The target is a fibronectin type-III domain of mouse Contactin-6: APRGTSVQSFSASEMEVSWNAIAWNRNTGRVLGYEVLYWTDNSKESMIGKIRVSGNVTTKNITGLRANTIYFASVRAYNTAGTGPSSLPVNVTTKKS

The starting binder is an antibody Fv: VH: QVQLQESGPGLVKPSETLSLTCTVSGFSDDNNYDHWVRQAPGKGLEWLGVIDSDGEADYNTPFTSRLTISVDTSKNQFSLKLSSVTAADTAVYYCARQTRTSIDHWGQGTLVTVSS VL: EIVLTQSPDFQSVTPKEKVTITCRASQSVDINLHWYQQKPDQSPKLLIKHTFISASGIPSRFSGSGSGTDFTLTINSLEAEDAATYYCQQTKTLPWTFGQGTKLEIK

Backbone model:
């Protein structure tokens, strides 16, 4: 799992997720990219959002979020064989609109 | 429904290695973390460590030199080995699963006594 | 390491009373504070996650509040089956830590 995952939000509709790159090792193989997962934990709309970025990217700004809402995020690496384990979730509350 | 069950010896001699296995059954997503927590008799809960499905673990600070957590995904098991035990390691040991953001499934616990 | 200090350590309470238990963190954990209930000879059971979100199947008389360093678990109208030890836990910073526990008994 990527280490050093953090999240912050300075607006009512966005959050920025950041992480540290995974170094190559025998267990993970070559990393093609990262998948950023995000969700809310208290509604039927808690379907997990997923956004992929290339392996040279370690930050992603997620837009279109609801105001004054707690969002959880985690990051996992992927390669041709599938996805690795997600980082421990972090959370932030978007600003009031 | 996810269920967890601890197994292993209930009695361990001082200076030896305490070894436990947790077997996980029931449906669960790929997005899980597995924890070990212990509770000495009459005392509170103590978090020992966590492991992901790739075998990456993080340990509570006092245990970094003698605790190993490992995972065997083919058997749906994860394990604990605690070396060089003393009487202070006598406790009920719980395995637990975090299926999303919180530890929401616990095993029943197993008492391990360290005694000569 | 983040130390969680619960108050009180022990409380003897009458059914139907409102009960509050506090948890204070040595540094901010934002909303990453969770509450567990442990009845004698049983495993812990998650009650409240992320300060104020009820776990599945938890009676509505349990609620949580707070943020940062000061947190409260509230039981509105205590029932006899609520006699247990209650633990707070933080998940902001590894290593994860628990409070020392608060034991509730019924008068």

The site combines a strand surface, bearing target W39, I70, F72 and N91, with neighbouring loops. In the starting design, the binder's heavy chain (HC) lies along the target loop from P85 to P89 and reaches target R3 and W39. Its light chain (LC) meets target D41, I70 and N91, and both chains touch target F72 and L88. Residues are numbered sequentially along each chain rather than by an antibody convention. All structures and binding outcomes here are predictions, with no experimental measurements behind them.

The first variant, HC D58A, replaces a CDR-H2 aspartate that forms a salt bridge with target R3. Its predicted affinity, compared with that of the starting design, is far lower. The complex cannot be modelled reliably, so the new contacts are unknown. Alanine has neither the charge nor the reach to pair with arginine, which suggests that the salt bridge matters.

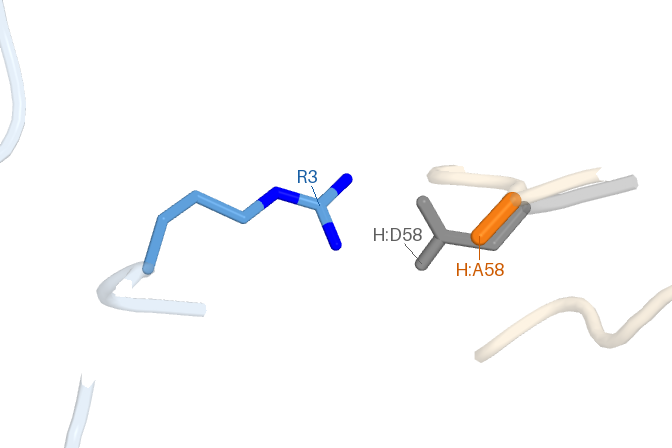
HC D58A is shown beside target R3, with the old side chain in gray, the new one in orange and the target residue in blue. Dashes in these pictures mark polar contacts in a single prediction; the text follows the consensus of the predictions, so the two can differ.

LC N32T alters a CDR-L1 asparagine that hydrogen-bonds to target N91. In predicted binding, the advantage goes to the starting design by a wide margin. No dependable placement of the binder emerges, but the shorter, branched threonine may be unable to reproduce the amide's hydrogen bond.

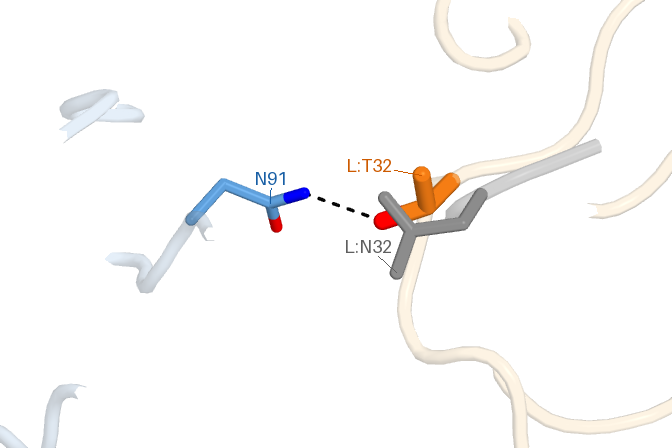
LC N32T is shown with target N91.

HC S53V changes a CDR-H2 serine that only grazes target P85. The resulting binder is expected to bind less avidly than the starting design. Its position on the target is uncertain, and so faint an original contact does not explain the loss.

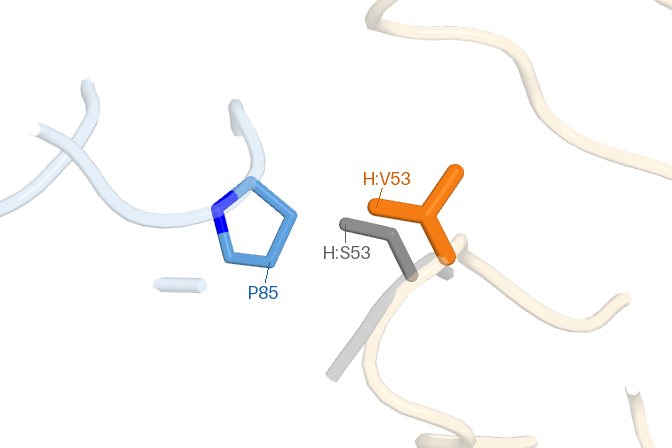
HC S53V is shown with target P85.

LC L94Y replaces a CDR-L3 leucine resting against target L88. The substitution seems to diminish predicted affinity sharply, and the starting design is retained. There is no trustworthy structure to inspect, although a long ring with a polar tip may fit poorly where two leucines met.

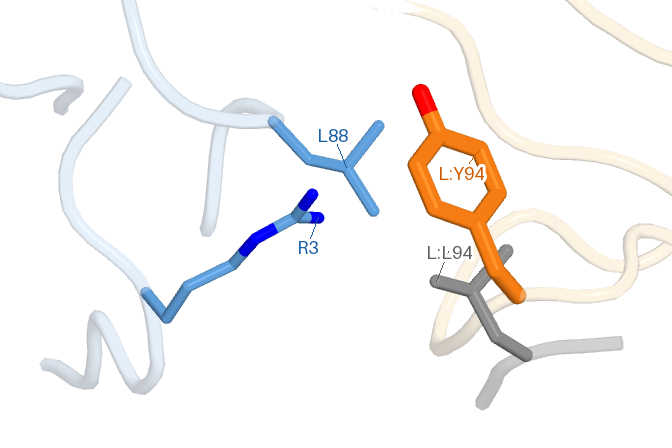
LC L94Y is shown with target R3 and L88.

HC Y33W exchanges one aromatic residue for another in CDR-H1. The tyrosine hydrogen-bonds to the backbone of target S86, S87 and L88 and lies against the latter two. The variant is predicted to bind more strongly and becomes the best design so far. Tryptophan keeps only the hydrogen bond to target S86, but it packs along the whole stretch from S86 to P89, while HC T101 gives up its contact with that proline. Broader coverage of the loop by the indole ring apparently outweighs the lost hydrogen bonds.

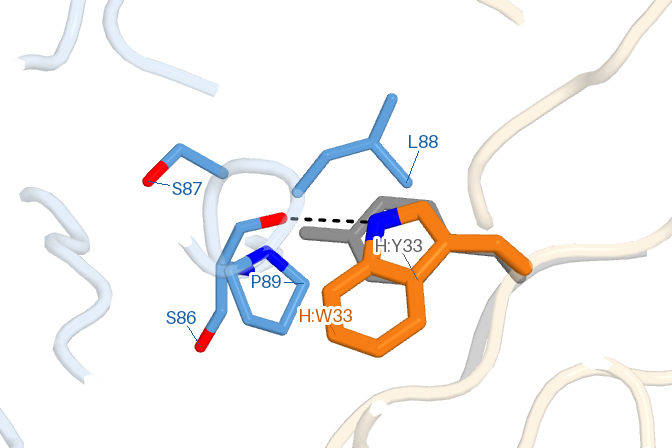
HC Y33W is shown with target S86, S87, L88 and P89.

On this new background, HC S102T adds a methyl group to a CDR-H3 residue with no persistent target contact. Essentially no effect on affinity is expected, and serine stays. Threonine likewise makes no lasting contact. Elsewhere, HC T101, LC F52 and LC L94 gain packing against target P89, I70 and L88, respectively, and HC R100 loses a hydrogen bond to the backbone of target S43. These shifts bring no evident net benefit.

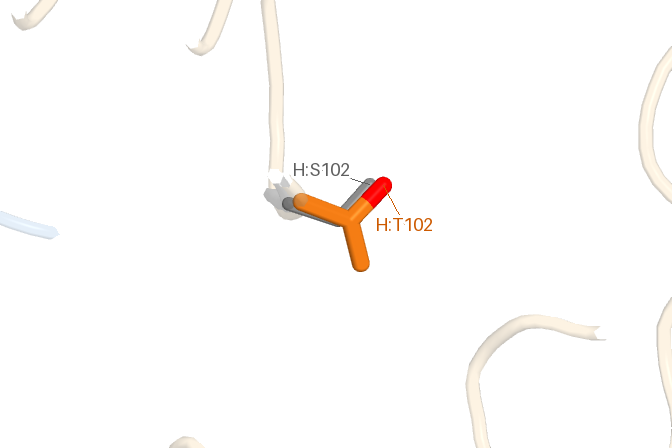
HC S102T is shown with no target residue near enough to draw.

HC N31L replaces a CDR-H1 asparagine that touches and hydrogen-bonds to target S86. The variant's computed affinity is higher than that of the best design so far, so it is carried forward with HC Y33W. Leucine finds different partners, target L37 and W39 on the strand surface. HC R100 also settles against target W39 and I48, losing its backbone hydrogen bond to target S43, and LC L94 gains contact with target L88. The likely benefit is a hydrophobic cluster that shields nonpolar surface from water.

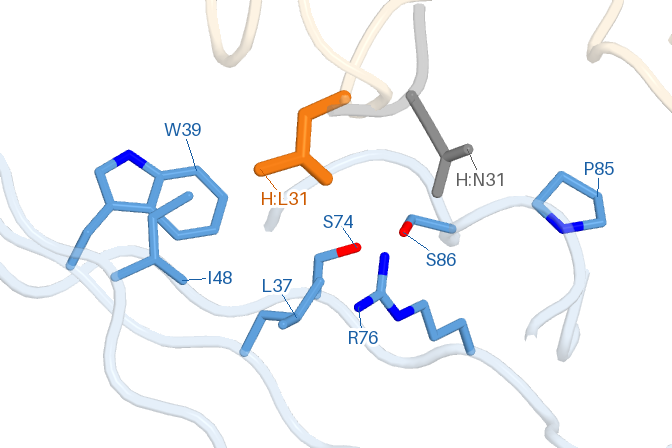
HC N31L is shown among target residues including L37, W39, I48 and S86.

LC N32Y puts an aromatic ring in place of the asparagine that hydrogen-bonds to target N91. The comparison of predicted binding heavily favors the best design so far. Tyrosine lies against target N91 and hydrogen-bonds to its backbone, while LC F52 gains contact with target I70. Added contacts therefore need not improve a design. Taken with the threonine result, this suggests that the position depends on the particular size and bonding geometry of asparagine.

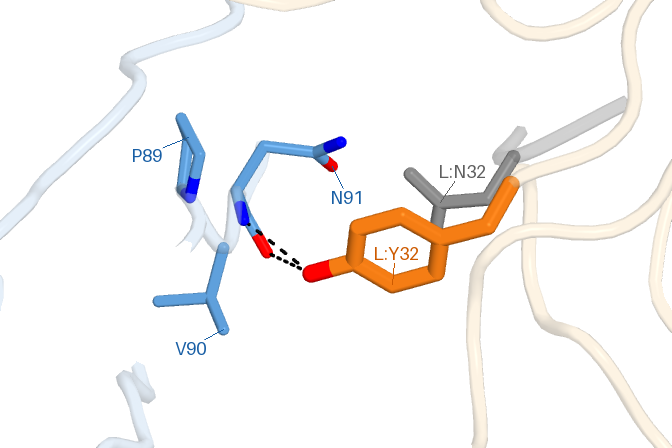
LC N32Y is shown with target P89, V90 and N91.

LC I31Q changes the adjacent isoleucine, which packs against target I70 and N91. This binder is predicted to hold the target less avidly than the best design so far and is set aside. Glutamine only brushes target I70 and T93, and LC W96 loses its contact with target L88. A flexible polar side chain is probably a poor substitute for the nonpolar contact between two isoleucines.

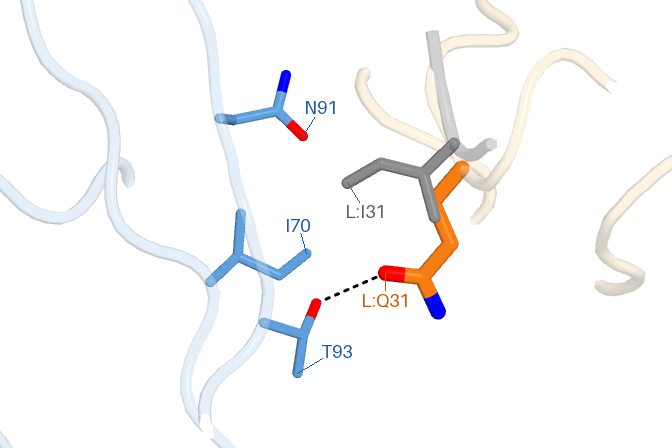
LC I31Q is shown with target I70, N91 and T93.

HC D30W replaces a CDR-H1 aspartate that, in the current design, forms a salt bridge with target R76. The substitution seems to leave predicted affinity intact and is not adopted. Tryptophan instead lies against target L37, I48 and K50. The new packing plausibly compensates for the lost charge pair, so two quite different chemistries serve about equally well.

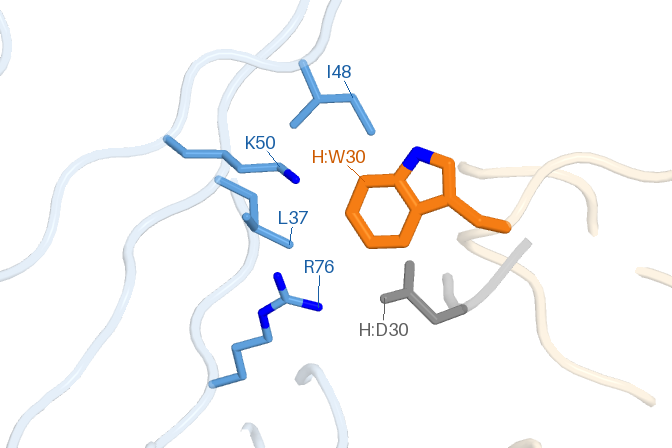
HC D30W is shown with target L37, I48, K50 and R76.

HC R100Y alters the CDR-H3 arginine lying against target W39 and I48. The variant is predicted to bind about as strongly as the best design so far, and arginine remains. Tyrosine touches the same partners, and HC T101 regains target P89. This position appears to supply packing surface rather than an essential charge, which either an aromatic ring or the long arginine side chain can do.

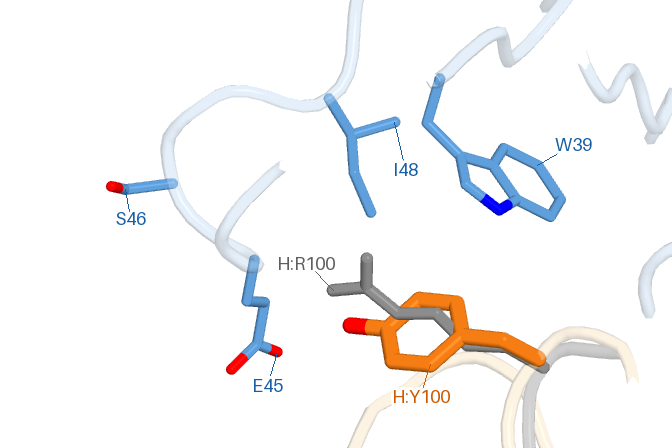
HC R100Y is shown with target W39, E45, S46 and I48.

LC W96S removes a large CDR-L3 ring that contacts target L88. Little effect on affinity is expected, and the design keeps tryptophan. Serine has no sustained contact with the target, so the ring's packing seems to contribute little. A large residue at an interface is not necessarily an important one.

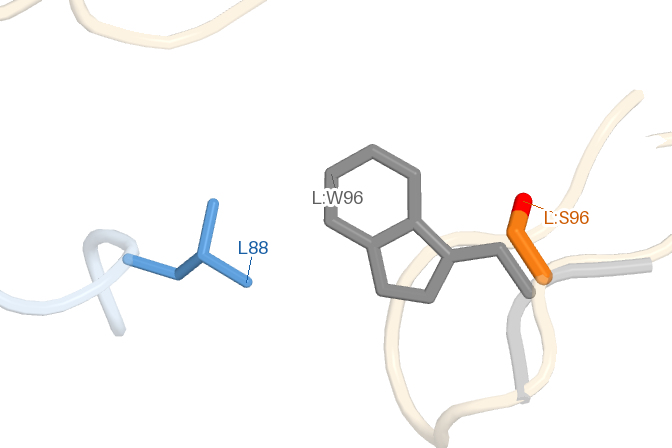
LC W96S is shown with target L88.

LC H50Y replaces a CDR-L2 histidine that sits against target F72. Predicted affinity, compared with that of the best design so far, is about the same, and histidine is kept. Tyrosine meets the same phenylalanine, suggesting that either flat ring provides an adequate partner.

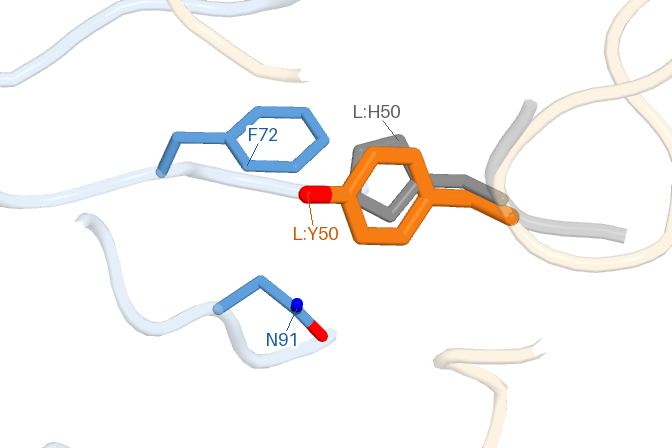
LC H50Y is shown with target F72 and N91.

HC L31W enlarges the leucine that now contacts target L37 and W39. In modelled binding, the advantage lies with the best design so far. Tryptophan retains both partners and adds target I48, but HC D30 loses its salt bridge to target R76, and HC R100 loses its packing against target W39 and I48. The larger ring probably crowds its neighbours. Of the residues tried here, leucine seems to offer nonpolar surface at the most suitable size.

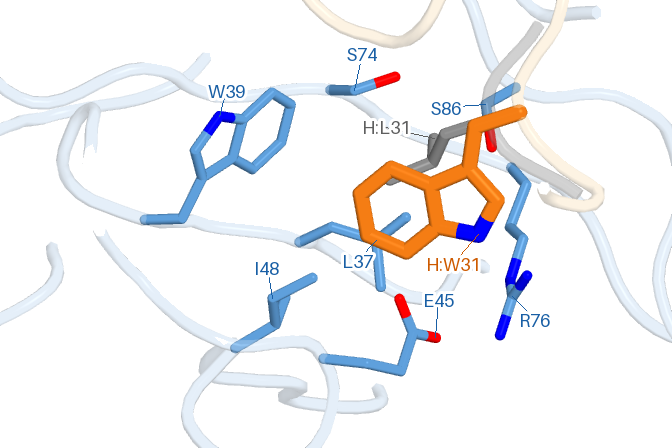
HC L31W is shown among target residues including L37, W39, I48 and R76.

LC L94Y is now made in the presence of HC N31L/Y33W, again replacing the leucine that touches target L88. The binder is expected to bind less avidly than the best design so far, and leucine stays. Tyrosine still contacts target L88, but LC W96 no longer does. That loss alone is an unlikely explanation, because LC W96S is tolerated. More probably, tyrosine itself fits less well here, in keeping with its result on the starting background.

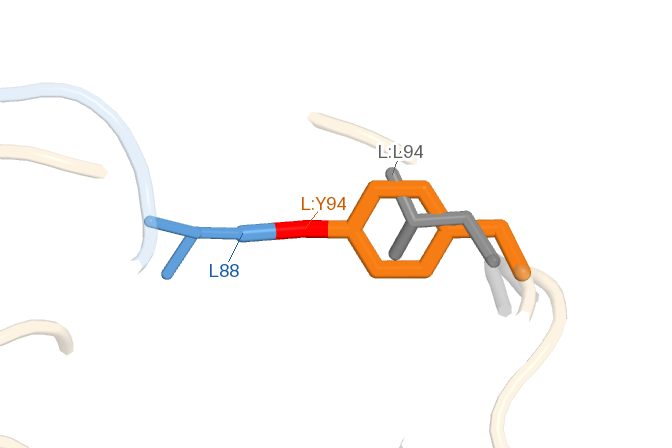
LC L94Y is shown with target L88.

HC D54Y replaces a CDR-H2 aspartate lying against target P85. The substitution seems to enhance predicted affinity and joins the best design so far. Tyrosine covers target G84 and P85 and hydrogen-bonds to the backbone of target T83. Meanwhile, HC W33 loses its hydrogen bond to target S86, and HC D52 loses contact with target P85. This glycine and proline surface offers no positive charge to a carboxylate and may suit an uncharged partner better.

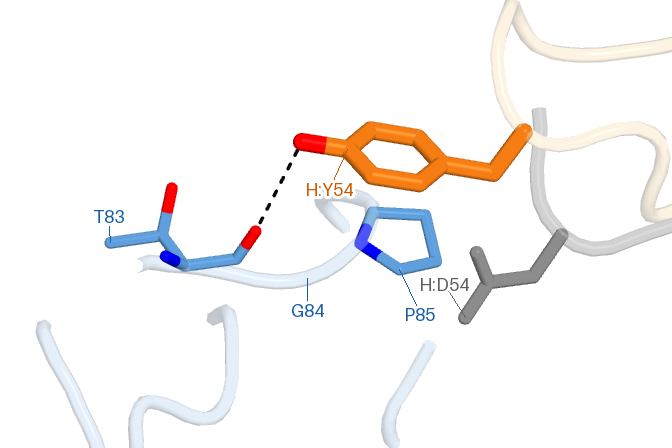
HC D54Y is shown with target T83, G84 and P85.

LC W96Y, made on this updated design, puts a smaller ring in place of the tryptophan touching target L88. The variant is predicted to bind about as strongly and is not carried forward. Tyrosine makes only glancing contact with that leucine. As with serine, the result suggests that close packing from this position is dispensable.

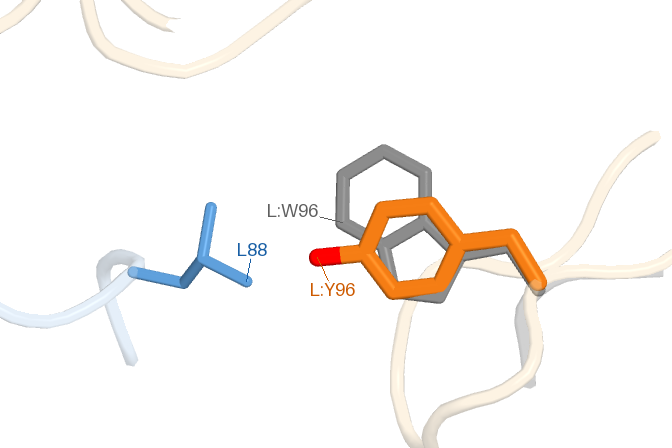
LC W96Y is shown with target L88.

HC Y54V replaces the tyrosine that covers target G84 and P85 and hydrogen-bonds to the backbone of target T83. No appreciable effect on affinity is expected, so tyrosine remains. Valine keeps only the contact with target P85. The earlier gain over aspartate therefore probably comes from removing the charge or placing nonpolar surface against the proline, and owes little to tyrosine's hydrogen bond.

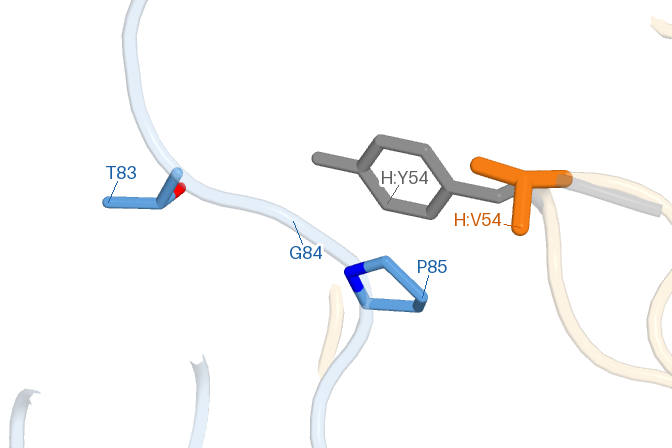
HC Y54V is shown with target T83, G84 and P85.

The best design overall carries HC N31L/Y33W/D54Y and an unchanged LC. Its interface is modelled with confidence, and its predicted binding is far better than that of the starting design.

Its sequence is: VH: QVQLQESGPGLVKPSETLSLTCTVSGFSDDLNWDHWVRQAPGKGLEWLGVIDSYGEADYNTPFTSRLTISVDTSKNQFSLKLSSVTAADTAVYYCARQTRTSIDHWGQGTLVTVSS VL: EIVLTQSPDFQSVTPKEKVTITCRASQSVDINLHWYQQKPDQSPKLLIKHTFISASGIPSRFSGSGSGTDFTLTINSLEAEDAATYYCQQTKTLPWTFGQGTKLEIK

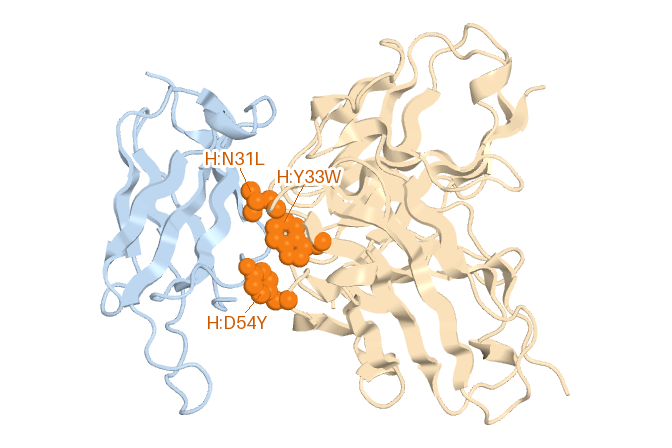
The final complex is shown with the target in pale blue, the binder in pale orange and the side chains of HC N31L/Y33W/D54Y as orange spheres.

For this target, the predictions favor well-fitted nonpolar packing supported by specific polar contacts. On the HC, they favor a medium-sized hydrophobic residue at position 31 against target L37 and W39, a broad aromatic ring at 33 along target S86 to P89, and an uncharged residue such as tyrosine or valine at 54 against target P85. On the LC, they favor aliphatic side chains, with LC I31 against target I70 and LC L94 against target L88. The polar contacts to preserve are the salt bridge from HC D58 to target R3 and the hydrogen bond from LC N32 to target N91.

HC positions 30, 100 and 102 and LC positions 50 and 96 accept the individual substitutions tried with little predicted change. The predictions argue against removing the charge at HC 58, replacing the amide at LC 32, making LC 31 polar, placing valine at HC 53, or putting a bulky aromatic ring at HC 31 or LC 94, where leucine appears to fit better.